Scientist: The target is a DUF2249 domain-containing protein from Gammaproteobacteria: MCKEIILDVHEMQSPEPMEVVMKGLENLKQGEYLRMLHRMQPFPLYDILLDNGFRYKVTDGEYGFDIYMWFAKDKKTGELIKSLI

The starting nanobody, numbered sequentially along its chain, is: QVQLVESGGGSVQAGGSLRLSCAASGSTYRFKAMAWFRQAPGKGREGVAVINEYTYYADAVKGRFTISQDNAKNTLYLQMNSLKPEDTAMYYCAASPFRFRMDSISKADFFTYWGQGTQVTVSS

Backbone model:
Amino acid sequence: MCKEIILDVHEMQSPEPMEVVMKGLENLKQGEYLRMLHRMQPFPLYDILLDNGFRYKVTDGEYGFDIYMWFAKDKKTGELIKSLI
Amino acid sequence: QVQLVESGGGSVQAGGSLRLSCAASGSTYRFKAMAWFRQAPGKGREGVAVINEYTYYADAVKGRFTISQDNAKNTLYLQMNSLKPEDTAMYYCAASPFRFRMDSISKADFFTYWGQGTQVTVSS
């Protein structure tokens, strides 16, 4: 169905998590979503996501926070992610 | 495959001018922003100028440096006038496929493509 791409950055130090997620977003395709496993919330990322046609959802995660990211126009992926919480 | 290659660096006396160029190849039509960063020995990398829909400059270079690019985003330029010894650094060309608001010039993390740098040395 939708493809999950995991970005495990929980042991990385700045700026590596941002570099990883930016590359993930550049490569993201319709029907895919990113799930970033992070120790902290990457607040500077959120405006970039909204400005570039993405949506995101933050949940509690194993290492602190999981940040889900997908194309705003990909309604099926968005509906799937909302059903996963 | 994106490549960024800087040129135009060199040695110049204080008060002089240099023009840096950055040749970009690959899927360059996807760039939403391009920038020049610099790094002096023993210091962190700092933003110098960014161009997207607008141009942004670090306070230290305002009025002396001008960033520009061609319409195809294949070549980025930095015209550097009234150079000072404090401008001595390795200068890096950078690009991003993402839009972002610039309220500060120091957003290196948002640039995903980088050149290898060109050295600028300004002597007294």

Colleague: All structures and effects here are computed predictions, with no binding measurements behind them.

Scientist: Will the target be bound less tightly after P97V and F110Y, in the binder's CDR3 loop?

Colleague: No, more tightly, the prediction says, so both enter the parent sequence. Valine rests against target E26 as proline does, and tyrosine keeps phenylalanine's hydrophobic contacts with target M18, M22 and I48. The unchanged partners leave the gain unexplained.

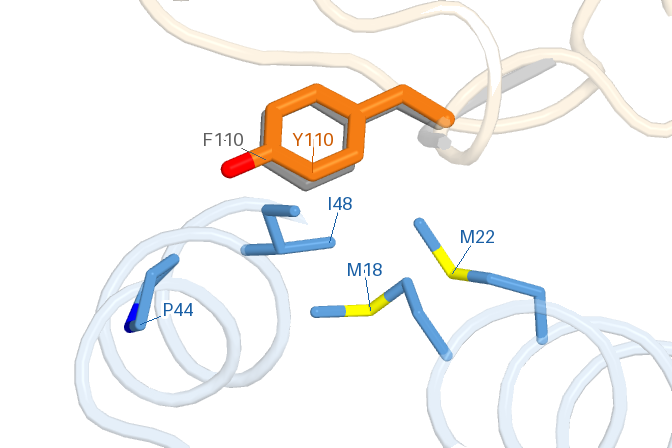
F110Y beside target M18, M22, P44 and I48, with the old side chain gray, the new one orange and target residues blue. Dashes in these pictures mark polar contacts in a single prediction; only those that persist from model to model count as bonds in the text.

Scientist: Would V97Y with Y110Q hurt how this binder sticks?

Colleague: Yes, it's predicted to hurt badly, and the parent sequence stays. No reliable binding arrangement emerges. Polar glutamine may suit the target's M18, M22 and I48 poorly, or tyrosine may crowd its E26.

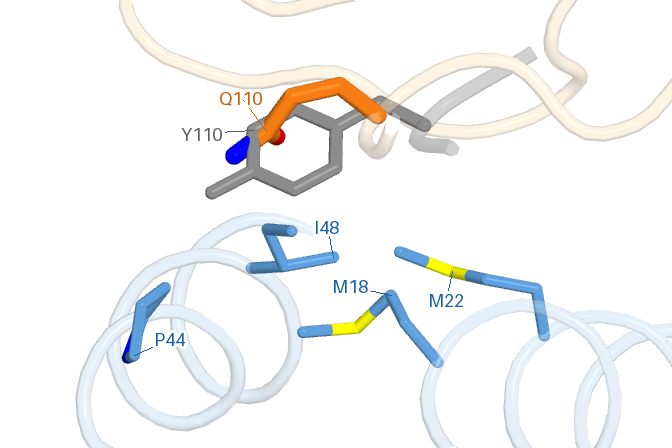
Y110Q with target M18, M22, P44 and I48.

Scientist: Would R99K and D109E, also in CDR3, leave it binding any differently?

Colleague: Yes, more strongly in the prediction, and both carry forward. Lysine keeps the backbone hydrogen bond to target N52 and adds one to the backbone of target D51. Glutamate, like aspartate, lies against target P15 and M18. The added bond may help, though neither substitution is tested alone.

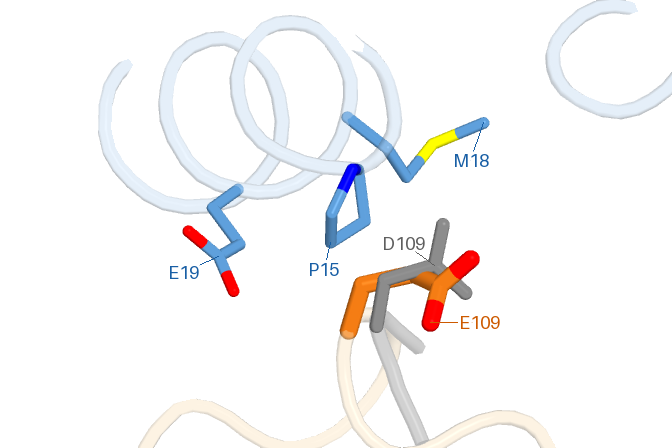
D109E with target P15, M18 and E19.

Scientist: Does the variant with V97P and F98Y hold on more tightly?

Colleague: Seemingly not; its predicted grip loosens, so neither stays. Binder F98 nestles among target M22, L25, E26, N52 and F54. Tyrosine hydrogen-bonds to the target backbone at M22 and E26 but loses F54, perhaps because its hydroxyl shifts the ring. Proline still meets target E26, while binder T112 loses its hydrogen bond there.

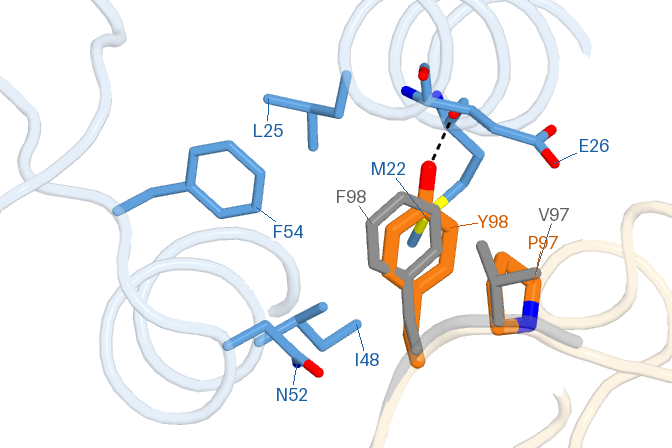
F98Y and V97P with target M22, L25, E26, I48, N52 and F54.

Scientist: Will the target be bound less tightly after F98T and Y110M?

Colleague: Yes, far less tightly by prediction, so both are dropped. The binder cannot be placed with confidence. Removing both aromatic rings plausibly leaves too little to cover the target's hydrophobic helical surface.

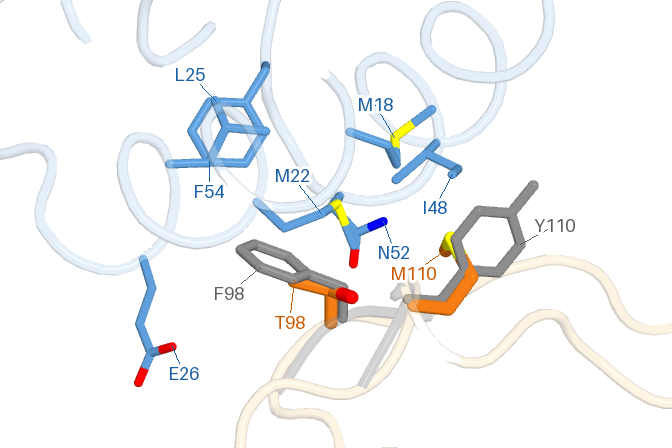
F98T and Y110M laid onto the parent's pose, with target M18, M22, L25, E26, I48, N52 and F54.

Scientist: Would Y110F with T112V hurt binding?

Colleague: Yes, it's predicted to hurt greatly, and neither is kept. Phenylalanine retains target M18 and I48. But threonine, in CDR3, leans on target M22 and hydrogen-bonds to E26, whereas valine only grazes them. Losing both packing and bond may matter, as may the missing tyrosine hydroxyl.

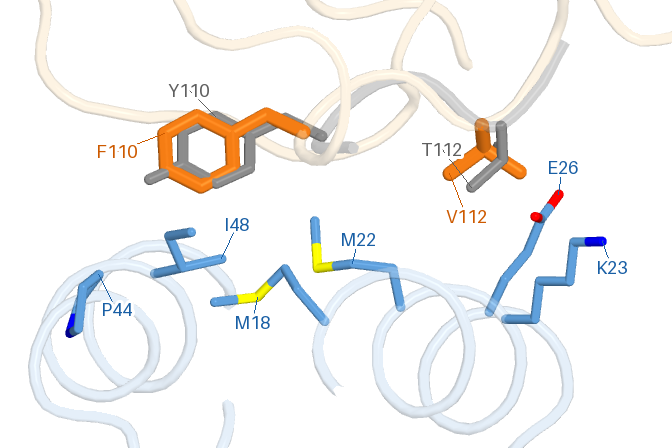
Y110F and T112V with target M18, M22, K23, E26, P44 and I48.

Scientist: Would F98S and T112E leave it binding differently from the parent sequence?

Colleague: Yes, far more weakly as modelled, so both are discarded. With no dependable pose, I can only infer that serine leaves the phenylalanine's niche empty and glutamate repels target E26.

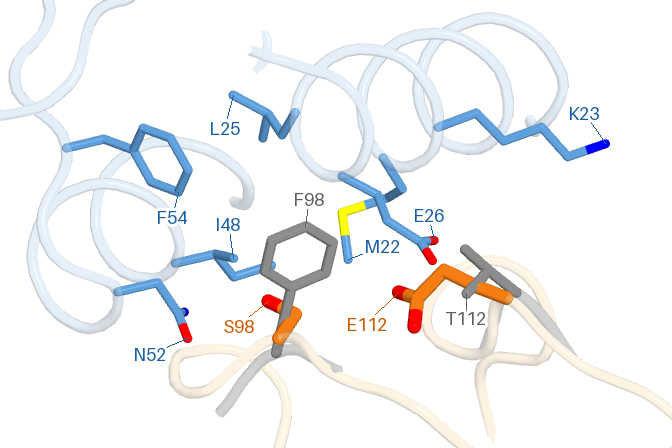
F98S and T112E laid onto the parent's pose, with target M22, K23, L25, E26, I48, N52 and F54.

Scientist: Does the variant with F98W and, in CDR1, R30F hold on more tightly?

Colleague: Seemingly not; its computed grip loosens sharply, and the parent sequence stands. Tryptophan keeps phenylalanine's partners, but binder R30's salt bridge to target E26 disappears with no lasting contact in its place. Binder T112 also loses target M22. The lost charge or the bulkier ring could be responsible.

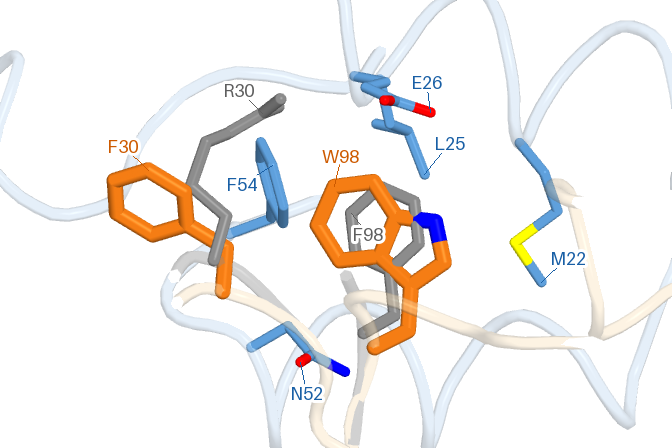
F98W and R30F with target M22, L25, E26, N52 and F54.

Scientist: Will the target be bound less tightly after F98Y and Y113W?

Colleague: Yes, much less tightly, we'd expect, so neither stays. No convincing complex is predicted. Binder Y113, in CDR3, normally touches and hydrogen-bonds to target E26. Tryptophan may not reproduce that geometry, and the added hydroxyl at binder position 98 may compound the problem.

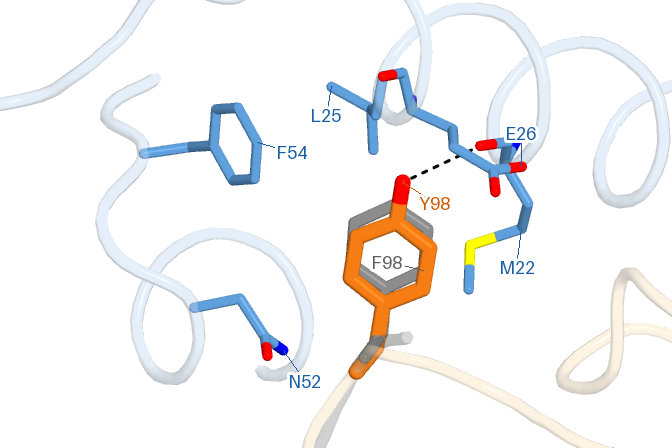
F98Y with target M22, L25, E26, N52 and F54.

Scientist: Would V97G with Y110F hurt how it sticks?

Colleague: Yes, it's predicted to hurt, and both are dropped. Glycine gives up valine's packing against target E26, only brushing that residue and N52, and may make the loop floppier. Phenylalanine still covers target M18 and I48, though it could share the blame.

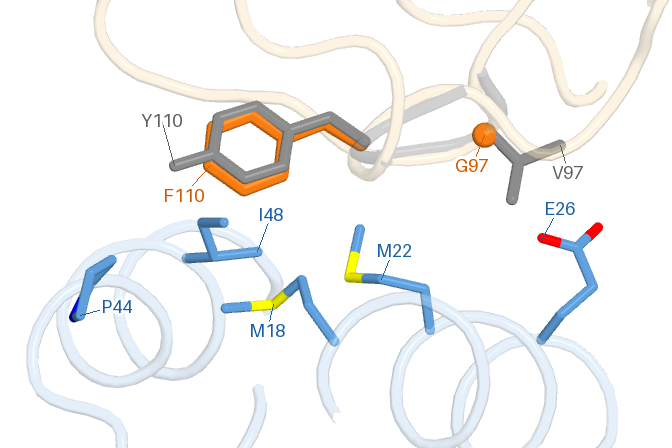
Y110F and V97G with target M18, M22, E26, P44 and I48.

Scientist: Would Y54G in CDR2 and F100L in CDR3 leave it binding any differently?

Colleague: Yes, more strongly by prediction, and both join the parent sequence. The contacts don't explain why. Before and after, binder position 54 has no consistent target partner, and position 100 only skims target I48.

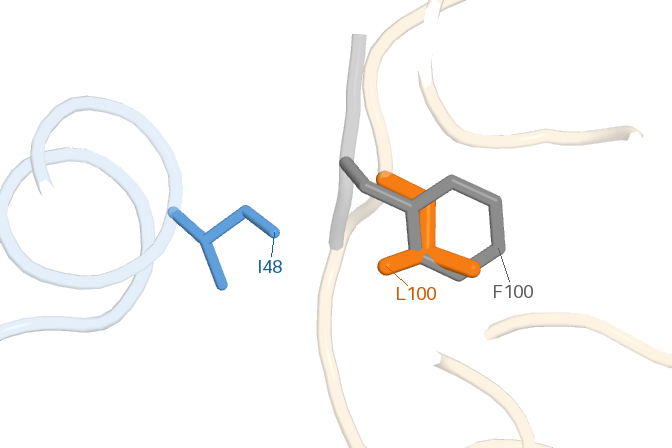
F100L with target I48.

Scientist: Does the variant with Y29S, in CDR1, and T112L hold on more tightly?

Colleague: Seemingly not; its modelled grip stays similar, and neither is adopted. Binder position 29 has no stable contact either way. Leucine gives up threonine's hydrogen bond but lies against target M22, K23 and E26, so broader packing may compensate. Binder F98 also slips off target F54.

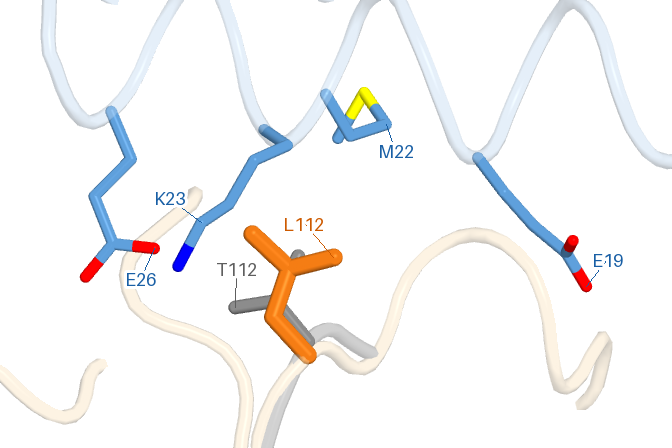
T112L with target E19, M22, K23 and E26.

Scientist: Will the target be bound less tightly after T112Y and Y113G?

Colleague: Yes, far less tightly in the prediction, so the parent sequence stays. The new tyrosine reaches target K23 and E26 but loses threonine's hydrogen bond and its contact with target M22. Glycine removes binder Y113's packing and hydrogen bond. Leaving target E26 without these donors is probably costly.

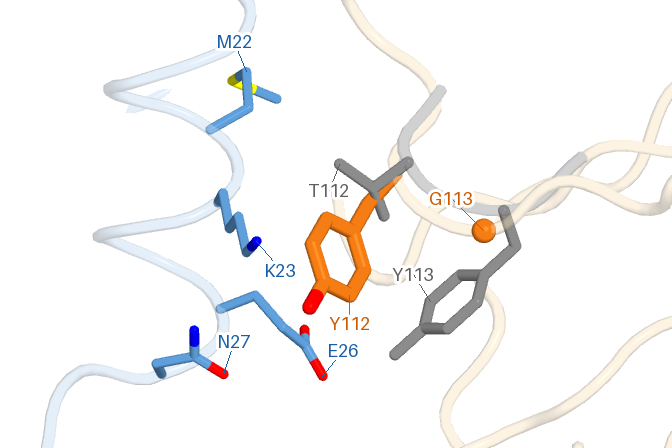
T112Y and Y113G with target M22, K23, E26 and N27.

Scientist: Would K107R, in CDR3, with T112L hurt binding?

Colleague: No, the prediction suggests no real effect, and neither carries forward. Neither lysine nor arginine steadily engages the target. Leucine again trades a hydrogen bond for packing across target M22, K23 and E26, suggesting that this bond is replaceable.

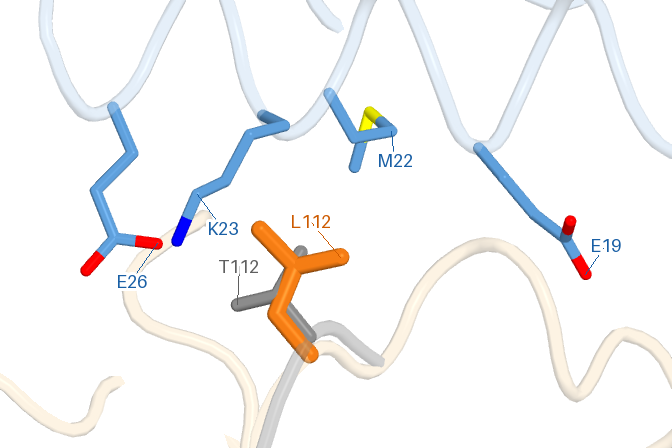
T112L with target E19, M22, K23 and E26.

Scientist: Would R101P and Y110A leave it binding any differently?

Colleague: Yes, more weakly as computed, so both are dropped. Binder R101, in CDR3, forms salt bridges with target D47 and D51, which proline exchanges for contact with target I48. Alanine loses tyrosine's contact with I48 and scarcely reaches target M18 and M22. Both charge pairing and hydrophobic coverage may count.

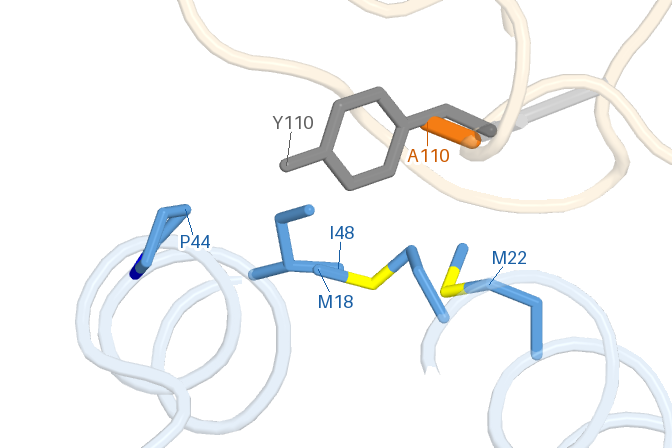
Y110A with target M18, M22, P44 and I48.

Scientist: Does the variant with F98Y and Y113R hold on more tightly?

Colleague: Seemingly not; its predicted grip loosens, and neither stays. Binder Y98 keeps most of the ring's packing and hydrogen-bonds to target E26's backbone. Binder R113 replaces tyrosine's contacts with a salt bridge to that glutamate, but binder R30 loses its own, so the arginines may compete.

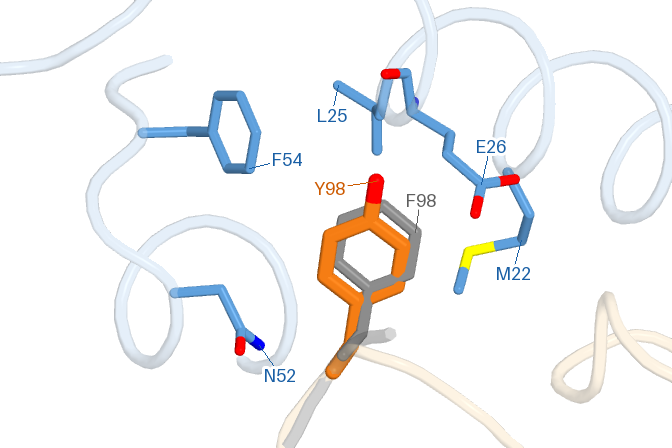
F98Y with target M22, L25, E26, N52 and F54.

Scientist: Will the target be bound less tightly after R101K and E109I?

Colleague: Yes, far less tightly as modelled, so neither is kept. Lysine preserves the charge yet loses the salt bridges to target D47 and D51, hardly touching the latter. Arginine's reach and broad charged tip may be needed. Isoleucine retains target M18 but loses P15, which could also contribute.

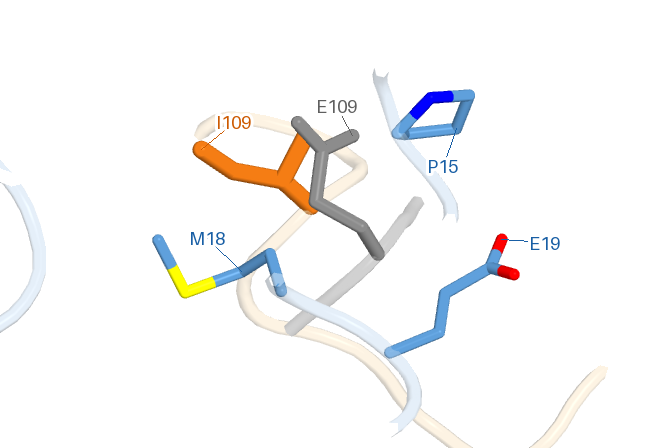
E109I with target P15, M18 and E19.

Scientist: Would Y110W with Y113M hurt how it sticks?

Colleague: Yes, it's predicted to hurt, and the parent sequence stands. Tryptophan keeps target M18 and I48 but loses M22. Methionine lacks tyrosine's hydrogen bond and only grazes target E26, which also loses its salt bridge to binder R30. Weaker support around that glutamate is a plausible cause.

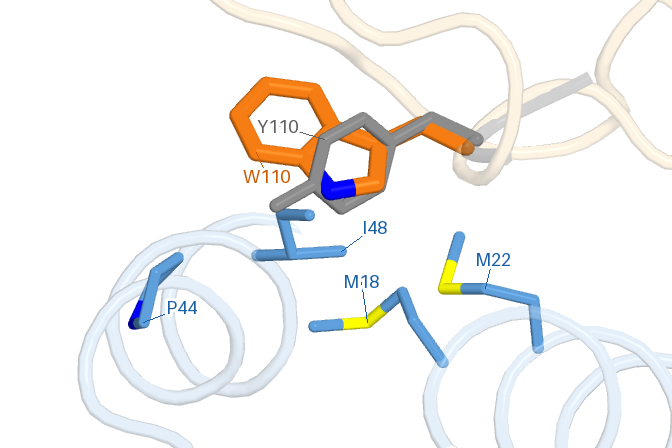
Y110W with target M18, M22, P44 and I48.

Scientist: Which design comes out best across the trials?

Colleague: The one carrying Y54G, P97V, R99K, F100L, D109E and F110Y. It is predicted to bind far better than the start, with moderate confidence in its interface: QVQLVESGGGSVQAGGSLRLSCAASGSTYRFKAMAWFRQAPGKGREGVAVINEGTYYADAVKGRFTISQDNAKNTLYLQMNSLKPEDTAMYYCAASVFKLRMDSISKAEYFTYWGQGTQVTVSS

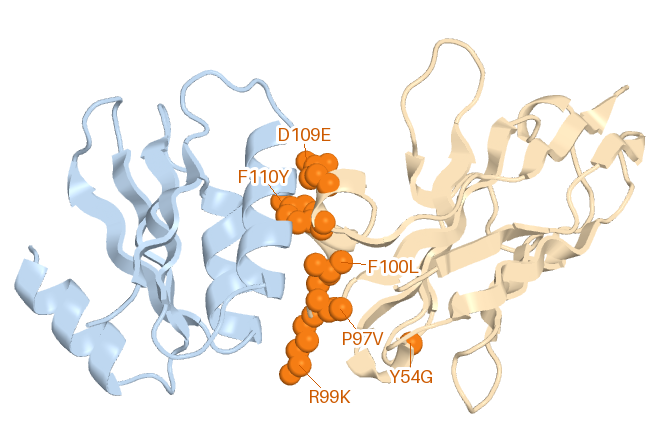
The final complex, with the target pale blue, the binder pale orange and side chains that differ from the start as orange spheres.

Scientist: What does this target want from a binder?

Colleague: Substitutions come in pairs here, so individual preferences are inferences. The predictions favor aromatic coverage of the target's helices: binder F98 against target M22, L25 and nearby F54, and binder Y110 against target M18, M22 and I48. They also favor partners for its acidic residues: binder R101 for target D47 and D51, and binder R30, T112 and Y113 for target E26, though leucine appears tolerable at 112. Binder V97 and E109 add packing, and K99 a backbone hydrogen bond.

They argue against replacing binder F98, even with another aromatic, making position 110 small or non-aromatic, giving up either salt-bridging arginine, or exchanging Y113.